# Maturing a Nanobody Against Hemerythrin, One Mutant at a Time

Target, hemerythrin from Bacteroidales bacterium: MNLFDWNENYSVNIKSIDEDHQGMFRIINQLYDAISHGKTKGILTEIIAQLVDYTKTHFRREELFFSTTNYPDSVDHKIQHELFIEKIETLKNQFEAEGKQISVELIKFLSDWLINHILISDKKYMVHLKKYGLV

Starting nanobody, numbered sequentially along the chain: QVQLQESGGGLVQAGGSLRLSCTYSGQTSDIFYMGWFRQAPGKERETVATIRSKDGPTQYADAVKGRFTISRDNAKDTVYLEMNSLKPEDTAVYYCASASYDSPGGRFDNWGQGTQVTVSS

Backbone model:
Amino acid sequence: MNLFDWNENYSVNIKSIDEDHQGMFRIINQLYDAISHGKTKGILTEIIAQLVDYTKTHFRREELFFSTTNYPDSVDHKIQHELFIEKIETLKNQFEAEGKQISVELIKFLSDWLINHILISDKKYMVHLKKYGLV
Amino acid sequence: QVQLQESGGGLVQAGGSLRLSCTYSGQTSDIFYMGWFRQAPGKERETVATIRSKDGPTQYADAVKGRFTISRDNAKDTVYLEMNSLKPEDTAVYYCASASYDSPGGRFDNWGQGTQVTVSS
Repeated sequence: MNLFDWNENYSVNIKSIDEDHQGMFRIINQLYDAISHGKTKGILTEIIAQLVDYTKTHFRREELFFSTTNYPDSVDHKIQHELFIEKIETLKNQFEAEGKQISVELIKFLSDWLINHILISDKKYMVHLKKYGLV
Repeated sequence: QVQLQESGGGLVQAGGSLRLSCTYSGQTSDIFYMGWFRQAPGKERETVATIRSKDGPTQYADAVKGRFTISRDNAKDTVYLEMNSLKPEDTAVYYCASASYDSPGGRFDNWGQGTQVTVSS
């Protein structure tokens, strides 16, 4: 069962970034499916770690594009990335300590954050990065 | 539910200084970042300086590095922006904002009303 289905409304018209976002959707859907099927804490922990690592790599890609193009809102965007990492690390630690009773909070955070960040904040950089030929 | 109130704006000569203040109240334990932003006429709002609530790391826009300092006084629930060596290009409405731990998409989601800073040549 998928929490997210990719569609063109999520696209920022930059192939590498869209591929990153699609990868994040896949890992979040894997986590959602594993929770729904009662998979072990060890399996859920591995998927959460995979998501954290994938997301950090994706954020580094975006931040590199910001620095090489002098994106005016790069400081604000990086803070949003830091907020996500701080929150996901906190929820990951709570999950490791408390198990399944915080799984719903984790999934809600991931879904709310990702949709809002992509549709609002990531869409803002489309015009700027396109000027520098990023596709 | 964080309320923000700016003060300290005004008219100042180029090369002068101002100190902006922002008091915050309400559910302040949920604050992750505080920041100062500005919007000049006909331009998009931009980040000036930010400070992380938990442990105090700061970041600055390149245009203000070395001239502006953000700081926080937890005893007064106030964040400050010390602005030195002001230039006409610093003329803008300055906004205080906060990002909470549960803000949608990690954005700054609470904003003050803004305070005008005008730097004359």

Every structure and outcome here was computed; nothing was measured at the bench.

## CDR2 and the loops beside it

The mutant S53G changed the binder's Ser53, in CDR2, to glycine. It was expected to reduce affinity relative to the parent sequence, the best design so far, which therefore stayed in place. Ser53 had no steady contact with the target, and the mutant could no longer be placed on it with confidence. The contacts do not explain the drop.

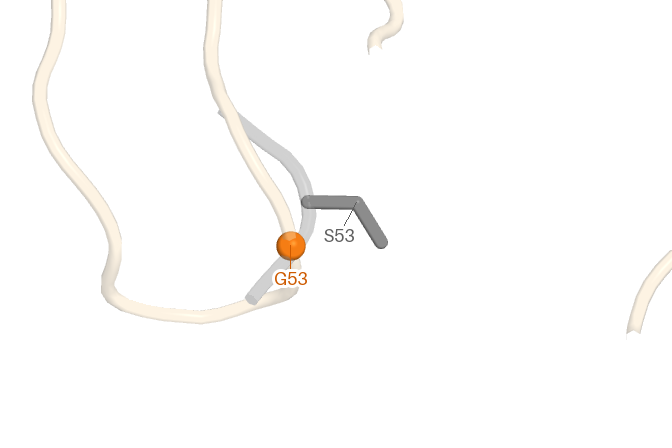
Close-up of S53G, with the old side chain in gray, the new one in orange and the target's residues in blue; no target residue is close enough to be drawn. Each close-up shows one of several predicted models, with close polar atoms joined by dashes; a bond that most other predictions lack is treated as absent in the text.

The next mutant combined Y33F in CDR1 with Y101F and G106P in CDR3. It scored below the parent sequence, which was kept. The binder's Tyr33 had rested against the target's Ile79 and hydrogen-bonded to Glu82, while Tyr101 and Gly106 made only light contact. No reliable placement remained. Phenylalanine keeps the ring of tyrosine but loses its hydroxyl, a possible cost beside Glu82, though the three changes cannot be separated.

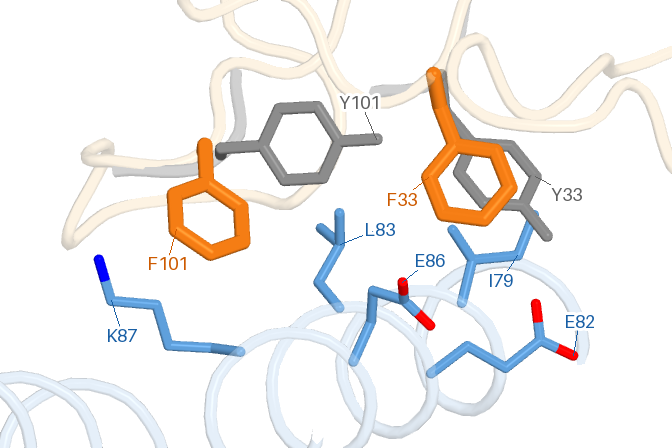
Close-up of Y33F and Y101F, with the target's Ile79, Glu82, Leu83, Glu86 and Lys87.

R52K in CDR2 was joined by P104K and R107E in CDR3. This mutant too was expected to reduce affinity, and the parent sequence stood. Before the changes, the binder's Arg107 lay against the target's Ile120, Arg52 sat lightly near Glu82, and Pro104 just met Asn116. Afterwards the model gave no dependable interface. R52K preserved positive charge whereas R107E reversed it, so the reversal is one suspect, but the combination does not isolate it.

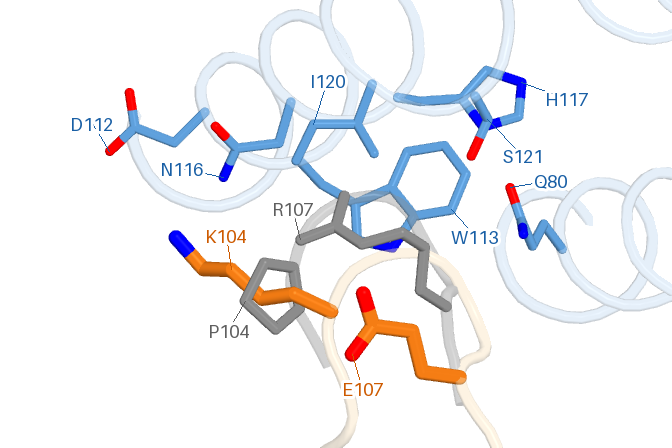
Close-up of P104K and R107E, with the target's Gln80, Asp112, Trp113, Asn116, His117, Ile120 and Ser121.

## Gly106 and Tyr33

G106E placed a glutamate in CDR3 where the binder had glycine. The mutant scored below the parent sequence, which was retained. Gly106 had lain close to the target's Gln80, Leu83 and Trp113 without firm contact, and the new version had no trustworthy pose. Glutamate is much larger than glycine and charged, so it may simply have been too bulky here.

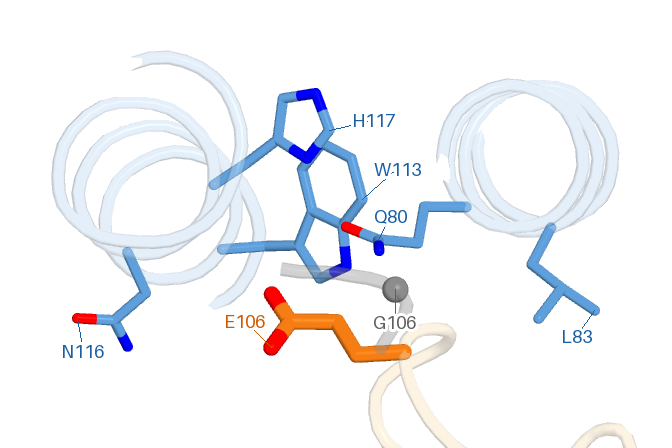
Close-up of G106E, with the target's Gln80, Leu83, Trp113, Asn116 and His117.

Y33R exchanged the CDR1 tyrosine for arginine. Predicted affinity fell, leaving the parent sequence unchanged. The binder's Tyr33 had packed against the target's Ile79 and hydrogen-bonded to Glu82; with arginine, the predicted placement became uncertain. A positive charge might seem suited to Glu82, but it apparently did not make up for the lost aromatic ring.

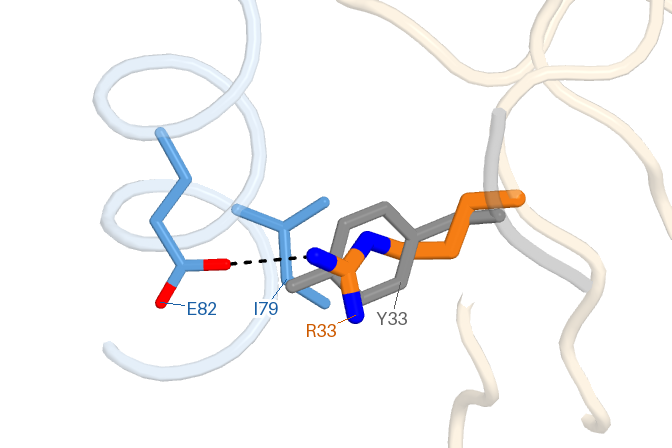
Close-up of Y33R, with the target's Ile79 and Glu82.

Y33K tried the other long, positively charged side chain at the same position. Again the mutant scored below the parent sequence and was not carried forward. The same contacts with the target's Ile79 and Glu82 were at stake, and again they were not confidently reproduced. Lysine, like arginine, offers charge without a ring, which fits the same inference.

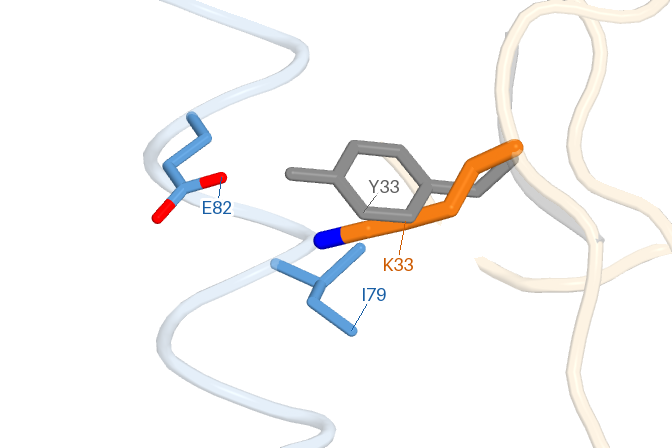
Close-up of Y33K, laid onto the earlier design's pose, with the target's Ile79 and Glu82.

## The tip of CDR3

P104I replaced the binder's CDR3 proline with isoleucine. The mutant scored level with the parent sequence, which remained the reference. Pro104 had only brushed the target's Asn116, and Ile104 packed against it more firmly. The added contact brought no predicted gain, perhaps because a greasy side chain is a modest match for a polar asparagine.

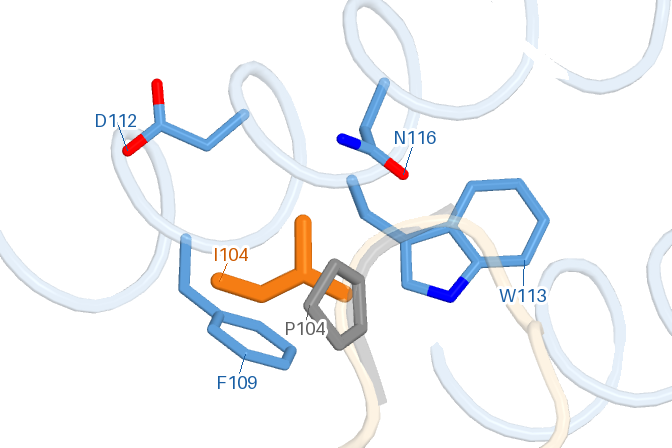
Close-up of P104I, with the target's Phe109, Asp112, Trp113 and Asn116.

A triple mutant brought together T28I in CDR1 with P104K and G105F in CDR3. It was expected to enhance affinity and became the new parent sequence. The binder's Phe105 now packed on the target's Trp113 and Asn116, where Gly105 had made only faint contact. The backbone of Lys104 hydrogen-bonded to Trp113, and the unchanged Thr47 gained a hydrogen bond to Asp76. Ile28, like Thr28, had no steady contact. An aromatic side chain suits a surface containing tryptophan, so Phe105 plausibly helped, but the gain belongs to the set.

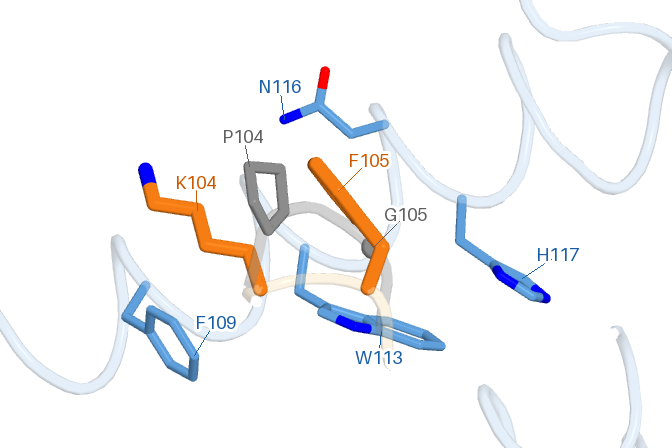
Close-up of P104K and G105F, with the target's Phe109, Trp113, Asn116 and His117.

D55N in CDR2 was then paired with K104P and F105G, which restored the starting residues at those two CDR3 positions. The mutant scored below the new parent sequence and was dropped. The binder's Asp55 had made no steady contact, whereas Lys104 and Phe105 had engaged the target's Trp113 and Asn116. That interface was no longer confidently predicted. Losing the large aromatic at 105 may have contributed, although D55N clouds the comparison.

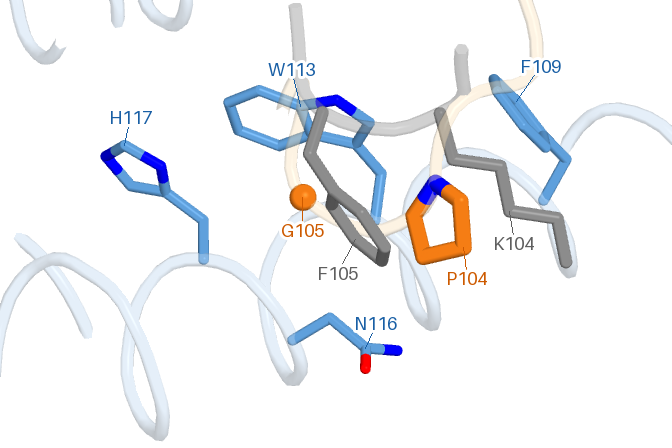
Close-up of K104P and F105G, with the target's Phe109, Trp113, Asn116 and His117.

## Tyr33, Arg107 and Phe32

Y33I put a branched, nonpolar side chain at the CDR1 tyrosine position. Predicted affinity dropped sharply, so the parent sequence stayed. The binder's Tyr33 had been packing on the target's Ile79 and Glu82 and hydrogen-bonding to Glu82, and no confident arrangement survived. Isoleucine can still offer a greasy surface to Ile79, but it has neither the ring nor the hydroxyl of tyrosine, a likely reason for the loss.

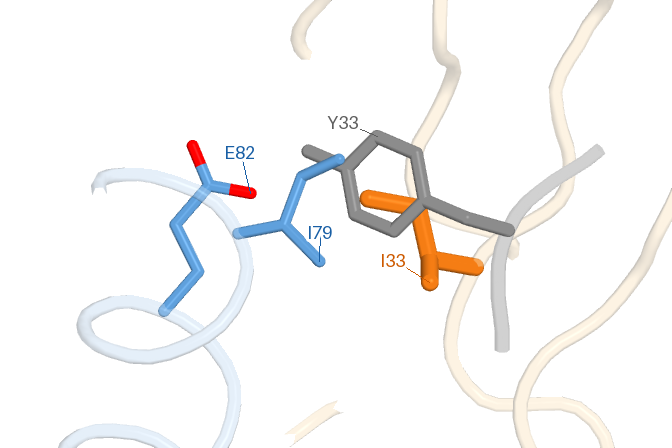
Close-up of Y33I, with the target's Ile79 and Glu82.

R107M changed the CDR3 arginine to methionine. The mutant scored far below the parent sequence, which was kept. The binder's Arg107 had hydrogen-bonded to the target's Ser121 while sitting near the like-charged Lys124. Removing the charge could have eased that repulsion, yet the modelled interface lost its certainty. Methionine is long but uncharged and cannot replace arginine's hydrogen bonding, which probably mattered more.

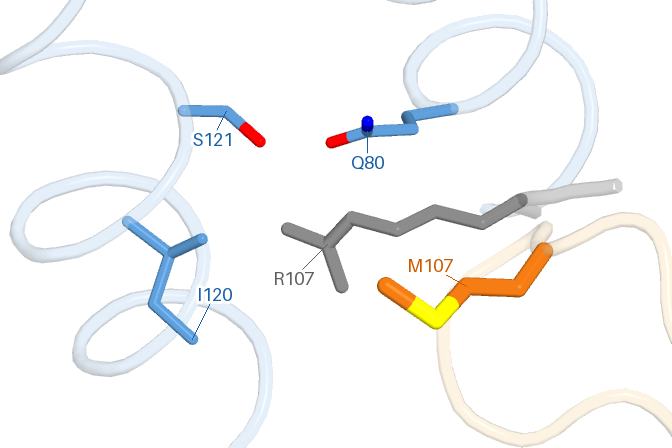
Close-up of R107M, with the target's Gln80, Ile120 and Ser121.

F32V in CDR1, R52Y in CDR2 and R107M in CDR3 were then made together. This mutant was expected to reduce affinity greatly, and the parent sequence held. The binder's Phe32 had packed on the target's Ile79, Glu82 and Leu83, and Arg52 had formed a salt bridge with Glu82. None of this was confidently retained. R107M had already been costly alone, so the shares of the other two remain unknown, though R52Y did remove a charge that faced an opposite one.

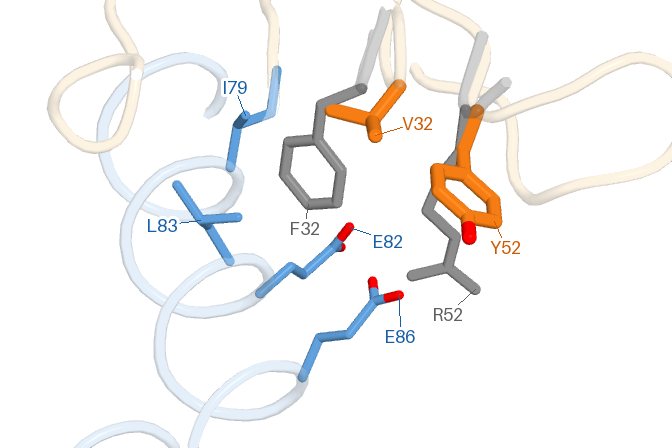
Close-up of F32V and R52Y, laid onto the earlier design's pose, with the target's Ile79, Glu82, Leu83 and Glu86.

## Pro57 and Met34

P57V swapped a CDR2 proline for valine. The mutant scored above the parent sequence and took its place. Neither the binder's Pro57 nor Val57 held a steady contact with the target, so the contacts do not explain the improvement. Any benefit would have to be indirect.

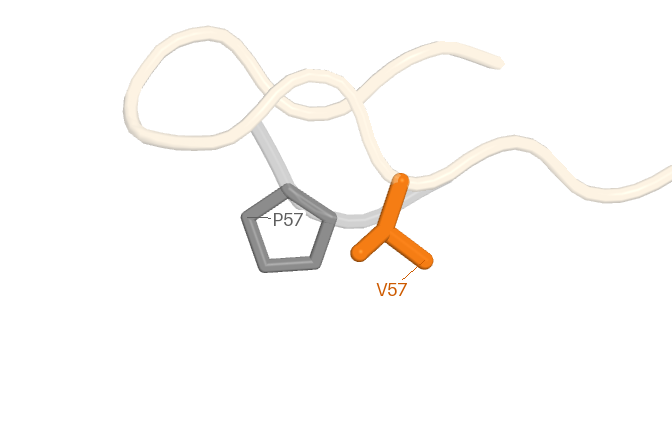
Close-up of P57V; no target residue is close enough to be drawn.

M34V shortened a nonpolar side chain in CDR1. Predicted affinity was essentially unchanged, and the parent sequence was retained. The binder's residue 34 had no steady contact with the target before or after, consistent with a neutral result.

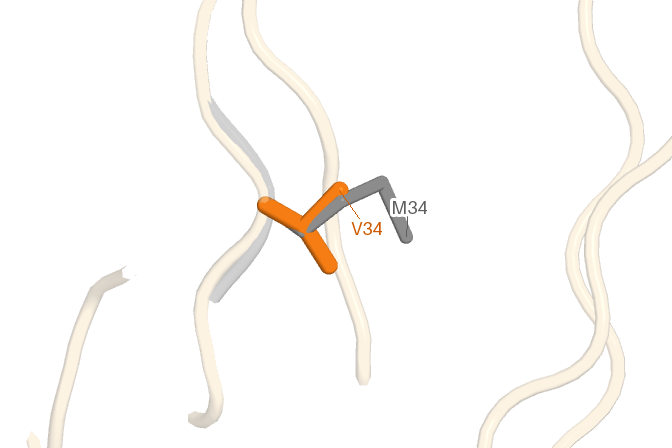
Close-up of M34V; no target residue is close enough to be drawn.

## The start of CDR3, and Phe32

Y101D changed a CDR3 tyrosine to aspartate. The mutant scored far below the parent sequence and went no further. The backbone of the binder's Tyr101 had hydrogen-bonded to the target's Lys87, and the mutant left no confident pose. Since that bond did not come from the side chain, the contacts explain the loss only in part; the missing aromatic bulk is one possible factor.

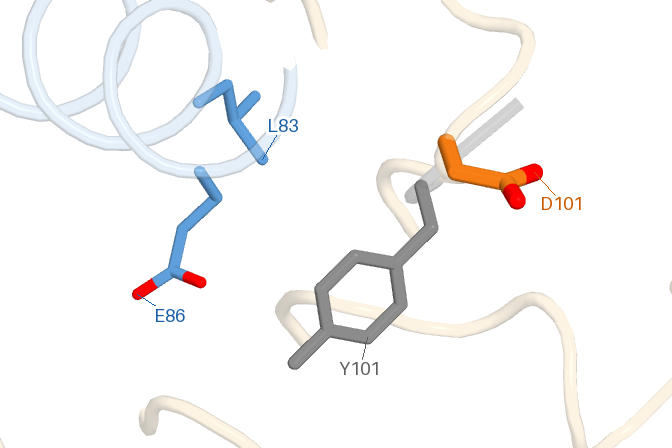
Close-up of Y101D, with the target's Leu83 and Glu86.

S100G trimmed the neighboring CDR3 serine to glycine. It was expected to reduce affinity, so the parent sequence remained. The binder's residue 100 kept the same faint contact with the target's Leu83. Elsewhere, Thr50 stopped packing on Val75 and Arg107 lost its hydrogen bond to Ser121. Those losses fit the lower prediction, but why this change should cause them is unclear.

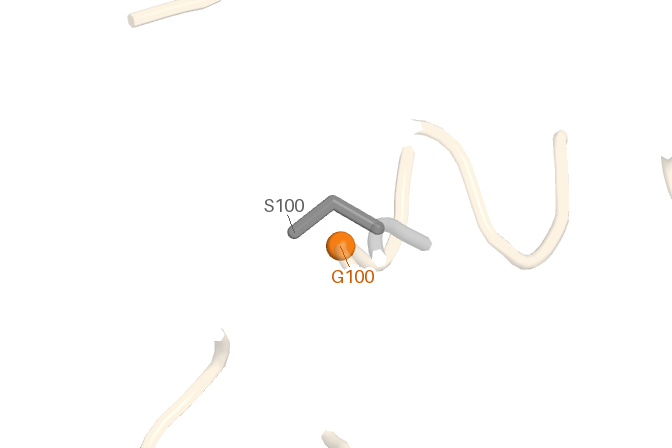
Close-up of S100G; no target residue is close enough to be drawn.

F32M tested a flexible, nonpolar side chain in place of the CDR1 phenylalanine. The mutant scored far below the parent sequence, which was kept. The binder's Phe32 had packed on the target's Ile79, Glu82, Leu83 and Glu86, and that placement was no longer secure. Methionine is also greasy and fairly large, so the missing aromatic ring is the likeliest difference.

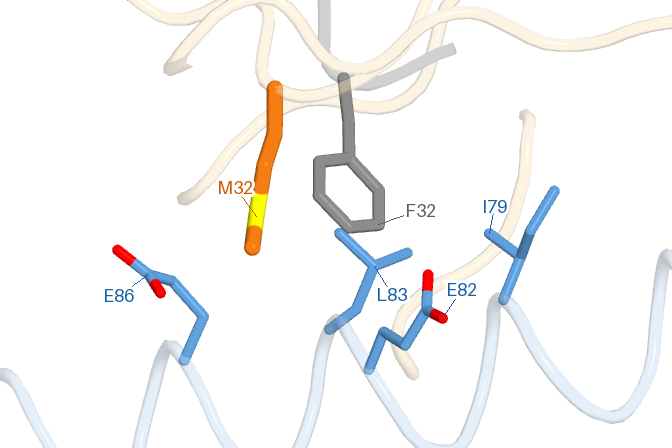
Close-up of F32M, with the target's Ile79, Glu82, Leu83 and Glu86.

A99V enlarged a small CDR3 alanine to valine. Predicted affinity rose by a large margin, and the mutant became the parent sequence. The binder's Ala99 had made no steady contact, while Val99 lightly touched the target's Ile79 and Leu83. A slightly larger nonpolar side chain suits these nonpolar neighbors, but such faint contact hardly accounts for the size of the gain.

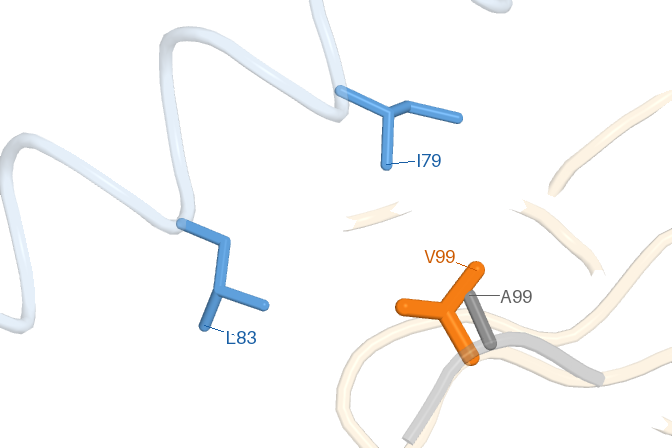
Close-up of A99V, with the target's Ile79 and Leu83.

## The finished interface

The best design overall carried T28I, P57V, A99V, P104K and G105F, and was predicted to bind far better than the starting nanobody: QVQLQESGGGLVQAGGSLRLSCTYSGQISDIFYMGWFRQAPGKERETVATIRSKDGVTQYADAVKGRFTISRDNAKDTVYLEMNSLKPEDTAVYYCASVSYDSKFGRFDNWGQGTQVTVSS

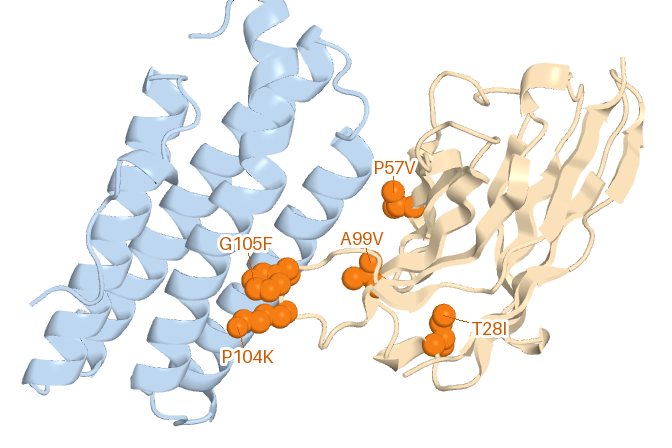
The whole final complex, with the target in pale blue, the binder in pale orange and the side chains that differ from the start as orange spheres.

## What this target wants from a binder

The predictions favored aromatic side chains in CDR1. Phe32 covered the target's Ile79, Leu83 and the neighboring glutamates, and methionine there was very costly. Tyr33 combined a ring against Ile79 with a hydrogen bond to Glu82; arginine, lysine and isoleucine all failed alone, and phenylalanine failed only in company.

Positive charge suited the acidic patch. In the final model, the binder's Arg52 and Lys54 formed salt bridges with the target's Glu82 and Glu86. Lys54 was never varied, and Arg52 only alongside other changes, so their separate worth is untested. Arg107 is better supported: it reached the target's Asn116 and Ser121, and methionine there was strongly unfavorable.

At the tip of CDR3, the predictions favored Lys104 and Phe105 facing the target's Phe109, Trp113 and Asn116, though their benefit was never separated from T28I. Gly106 is best left small, since glutamate scored lower. Tyr101 should not become aspartate, and Ser53 and Ser100 are best not reduced to glycine.

Finally, valine at positions 57 and 99 improved the predictions with little or no direct contact. Residues beside an interface deserve testing too, even when the contacts cannot say why they matter.